# Substitutions in a minibinder against a PhzF family protein

The target was a bacterial PhzF family phenazine biosynthesis protein.

Target sequence: MQQYPFHLVNVFAETHFGGNPLAVFPHADGLNDEQMQSIAQQFNLSETVFIFAPTDLHGTKAVANLRIFTPNYEMPLAGHPTLGSGFILKSLNDLPSQFVVNTQAKAVEIFTSNSRIQIKIQGYQAKQINADKASLAALSGINTDDFVGHAYFINSGTQQILVELTNRQALANVQIDMAKLRELNIDNPFKTTEEPSIYYWLDDGEAIHSRMFFEQNNSLVEDSGTGSACANLGAYFINQNHYPISKAIHQGDDMGRPNRLTLNVDNEQNIFVGGNVIKVGKGEFYL

Starting binder: FYRIQASDDKSKEQLLAEFLHLSAFIVKNYKRFVRFAAKQGKTATESDMQHFLRQLDKYFADFEEAYKELGGSEEEIAEAKKKHEAAKAEVRAA

All structures and binding changes described here were computational predictions, not measurements.

## F25P and F36D

Both substitutions fell in the binder's first helix, where F25 packed against target E74, M75, P76 and Q104, and F36 against target Q37, S38 and Q41. With both in the sequence, predicted affinity was far lower, and the starting design was kept. The variant could not be placed reliably on the target. Proline probably disrupted the helix, and aspartate offered little to replace an aromatic ring, but their effects were not separated.

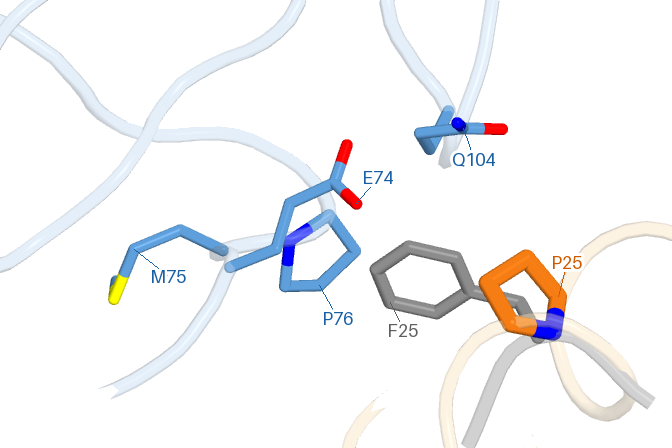
F25P laid onto the earlier pose beside target E74, M75, P76 and Q104, with the old side chain gray, the new one orange and target residues blue. These views use one predicted model apiece and draw its polar contacts as dashes; some don't hold up in repeat predictions, and the text doesn't count them.

## R54K

Binder R54, in the second helix, grazed target T192 and T193. In the modelled complex, the variant bound about as favorably as the starting design and was not adopted. Lysine brushed the same threonines and target E194, so keeping a positive charge at this peripheral site seemed to change little.

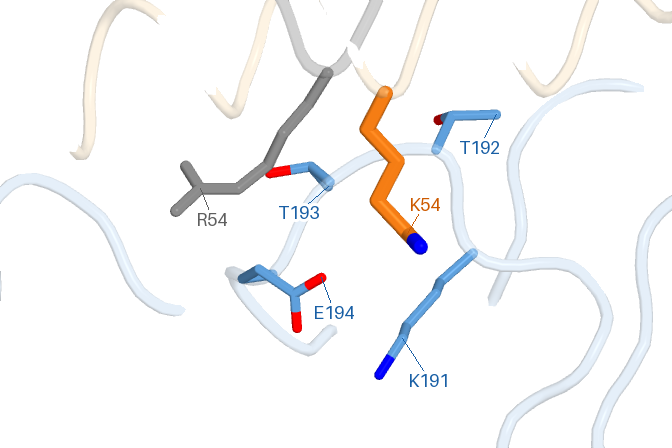
R54K with target K191, T192, T193 and E194.

## F1Q

Binder F1, in the N-terminal loop, packed against target L77, G79, G227 and S228, and its backbone hydrogen-bonded to target T158. The substitution was predicted to be roughly neutral for binding and was set aside. Glutamine lost the packing but made a backbone-to-backbone hydrogen bond with target T158, suggesting that the ring was dispensable.

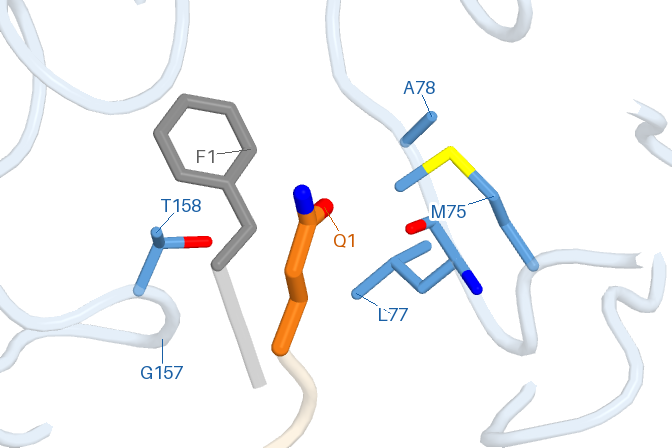
F1Q with target L77, G157 and T158, the old binder laid onto the new pose.

## F1T and R32D

This variant replaced the same phenylalanine along with binder R32, a first-helix residue that formed salt bridges with target D33 and E74 while lying near target R67. The computed verdict was a large loss, so the starting design stayed. T1 hydrogen-bonded to target G157 and T158, while D32 lost both bridges and put a negative charge beside target D33. Since F1Q had been tolerated, the charge reversal was the likelier cause.

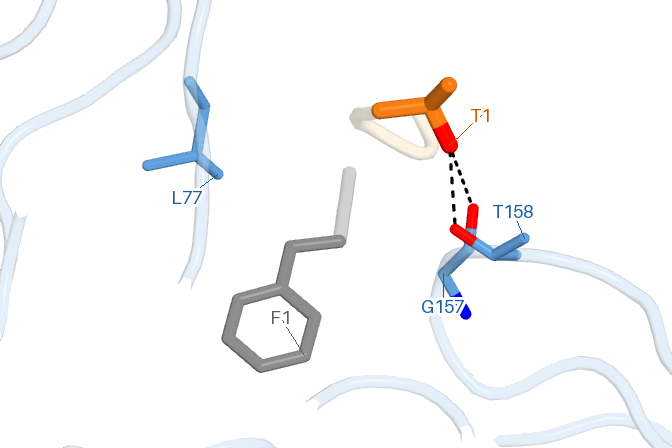
F1T with target L77, G157 and T158, the old binder laid onto the new pose.

## D9Y

Binder D9, in the N-terminal loop, had no steady contact with the target. The variant was predicted to associate more readily and became the best design so far. Y9 made no steady contact either. Elsewhere, binder Y2 gained packing with target L77, binder D8 a salt bridge with target K106, and binder E18 a hydrogen bond with target H58. Binder H21 and L22 each lost a contact. Any benefit was probably indirect, perhaps through the loop's conformation.

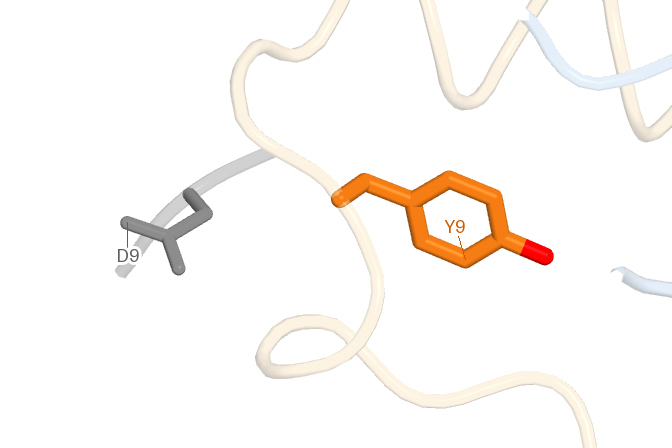
D9Y, the old binder laid onto the new pose, with no target residue close enough to draw.

## F1M

In the D9Y design, binder F1 lay against target L77, A78, G79, G227 and S228. With methionine there, expected affinity was essentially unchanged, and F1 was retained. M1 packed against target G79, I119, G227, S228 and V273. Binder Y2 gained contacts with target V108, I119 and K120 but lost those with A105 and G157, apparently an even trade.

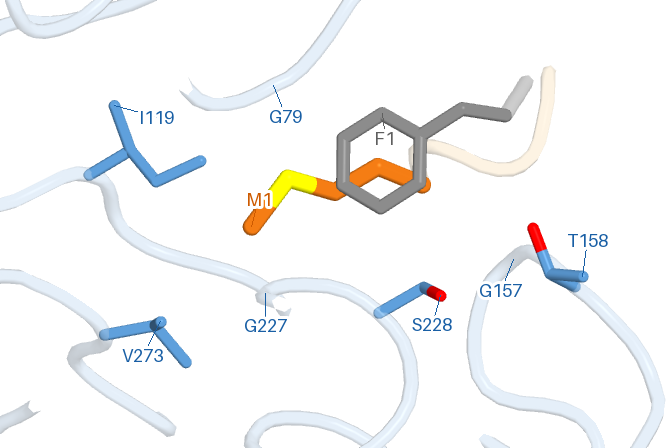
F1M with target G79, I119, G227, S228 and V273.

## F1M and S11N

Here the same replacement of F1 was paired with a substitution at binder S11, a loop residue without steady target contacts. Modelled binding was about as favorable as for the best design so far, and neither was kept. M1 packed much as before, and N11 found no steady partner, which probably explained why it added nothing.

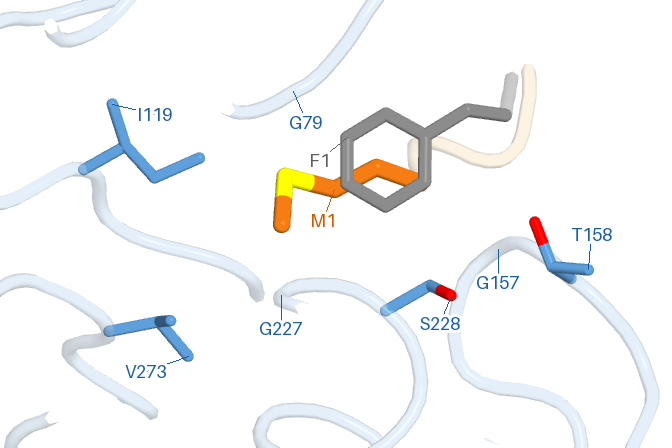
F1M, from the variant with S11N, among target G79, I119, G227 and S228.

## Q14E and F52W

Binder Q14, in the first helix, only brushed target H58, while binder F52, in the second, packed against target Y73. The pair was computed to be about neutral for binding and was not carried forward. E14 still grazed the histidine and W52 still met the tyrosine, so the added charge and larger ring seemed to find nothing new.

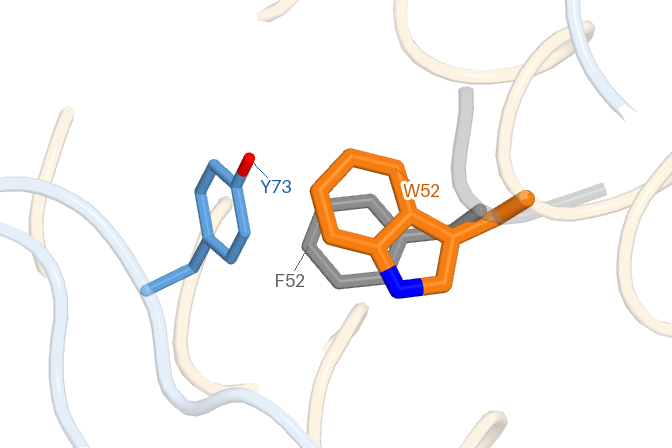
F52W with target Y73.

## R3K and R32M

Binder R3 lay along target Y124, Q125, N155 and G157, and binder R32 bridged target D33 and E74. The prediction was a large loss, and the D9Y design stood. K3 made only glancing contact with target Q125 and G157. M32 packed against target D33 and E34 but could not form salt bridges. Either loss could have mattered.

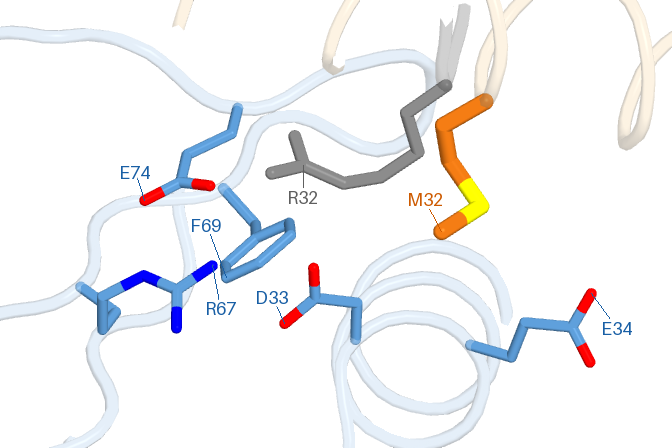
R32M with target D33, E34, R67 and E74.

## F1Y and K28R

Binder F1 occupied its site around target L77 and G79, and binder K28, in the first helix, formed a salt bridge with target D33. The variant was predicted to associate less readily and was dropped. Y1 left that site for target T192, R28 had no steady contact, and binder Y2 lost its backbone hydrogen bond to target G157. The added hydroxyl may have fitted poorly, but F1Q had shed the packing harmlessly, so the lost bridge or hydrogen bond may have counted more.

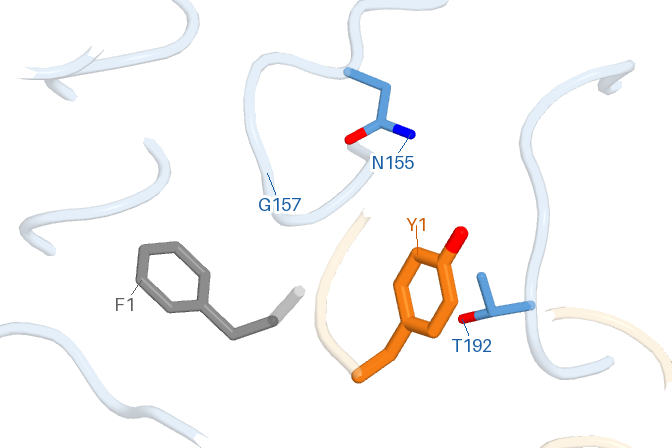
F1Y with target N155, G157 and T192, the old binder laid onto the new pose.

## D8W and R32H

Both original binder residues formed salt bridges, D8 with target K106 and R32 with target D33 and E74. Once both were replaced, predicted affinity fell sharply, and the variant was discarded. W8 packed against target K106, and H32 against target D33 and Q37. Packing apparently could not make up for the lost charge pairs, histidine being shorter than arginine and mostly uncharged.

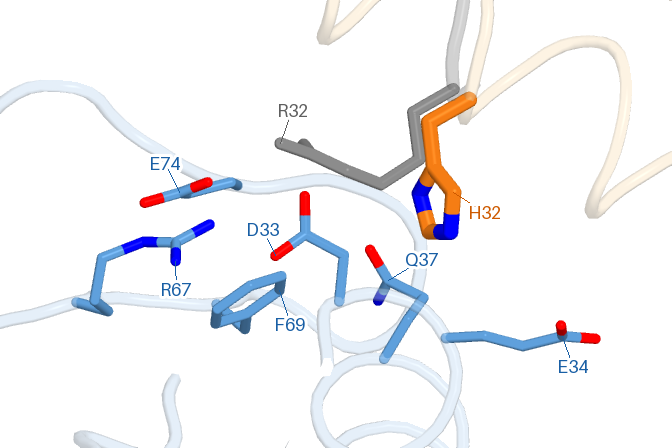
R32H with target D33, Q37, R67 and E74.

## E18Q and H51E

Binder E18 packed against and hydrogen-bonded to target H58, while binder H51, in the second helix, grazed target Y73. In the modelled complex, this variant bound more favorably and became the best design so far, keeping D9Y. Q18 preserved both interactions without the charge, and E51 packed against the tyrosine. The pose also shifted: binder F1 reached target T82 and V108, and binder Y2 reached target I119, each giving up other contacts. This reseating may have helped, but neither substitution could be credited alone.

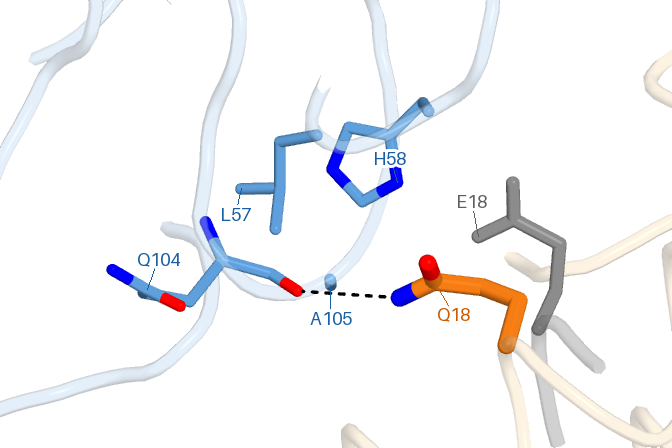
E18Q with target L57, H58, Q104 and A105.

## Q55M

Binder Q55, in the second helix, packed against target P76. Methionine was predicted to be roughly neutral for binding, so glutamine stayed. M55 met the same proline while binder I26 lost contact with it, perhaps offsetting any hydrophobic benefit.

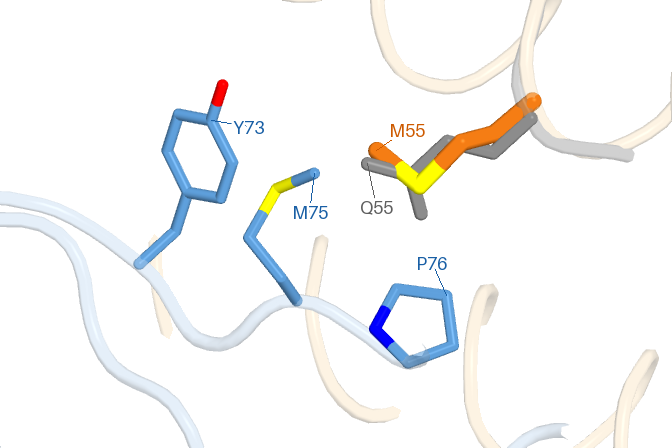
Q55M with target Y73, M75 and P76.

## L22Q and I26L

In the binder's first helix, L22 packed against target P76 and A105, and I26 against target P76. The computed result was a large loss, and neither substitution was kept. No reliable pose emerged. A polar glutamine plausibly suited this hydrophobic patch poorly, though leucine's different branching may also have contributed.

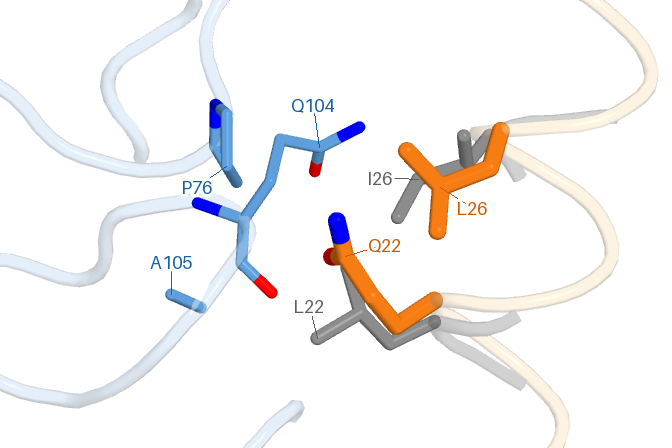
L22Q and I26L with target P76, Q104 and A105.

## The final design

The best design overall carried D9Y, E18Q and H51E. It had a confidently modelled interface and was predicted to bind far better than the start.

Final binder: FYRIQASDYKSKEQLLAQFLHLSAFIVKNYKRFVRFAAKQGKTATESDMQEFLRQLDKYFADFEEAYKELGGSEEEIAEAKKKHEAAKAEVRAA

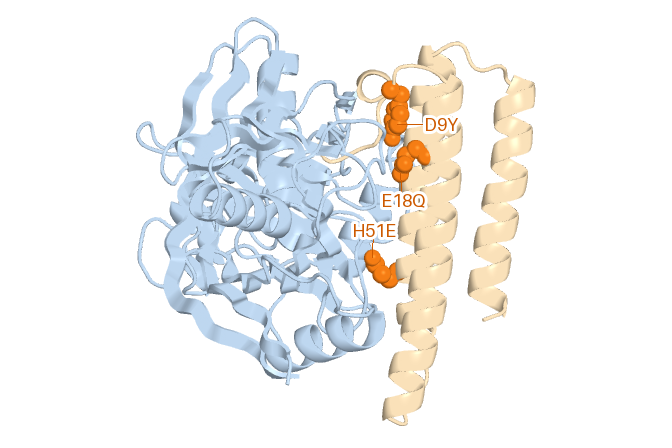
The final complex, with the target pale blue, the binder pale orange and side chains differing from the start as orange spheres.

## What the predictions favored

The predictions favored a hydrophobic face on the binder's first helix, with L22, F25 and I26 around target P76 and F36 against target Q37, S38 and Q41. They also favored arginine at binder position 32, bridging target D33 and E74. Every variant lacking it fared far worse, although each carried a second substitution.

In the binder's loop, F1 and Y2 packed around target I119, R3 hydrogen-bonded to the target, and D8 paired with target K106. Position 1 tolerated glutamine or methionine in earlier designs. Binder Y9 was favored despite lacking steady contact, as was the pairing of binder Q18 at target H58 with binder E51 at target Y73. Conservative or similarly sized replacements at binder positions 52, 54 and 55 brought no predicted gain.

The changes to avoid, on the evidence of paired substitutions, were proline or polar residues in the first helix's hydrophobic face and the loss of salt bridges to target D33 and E74.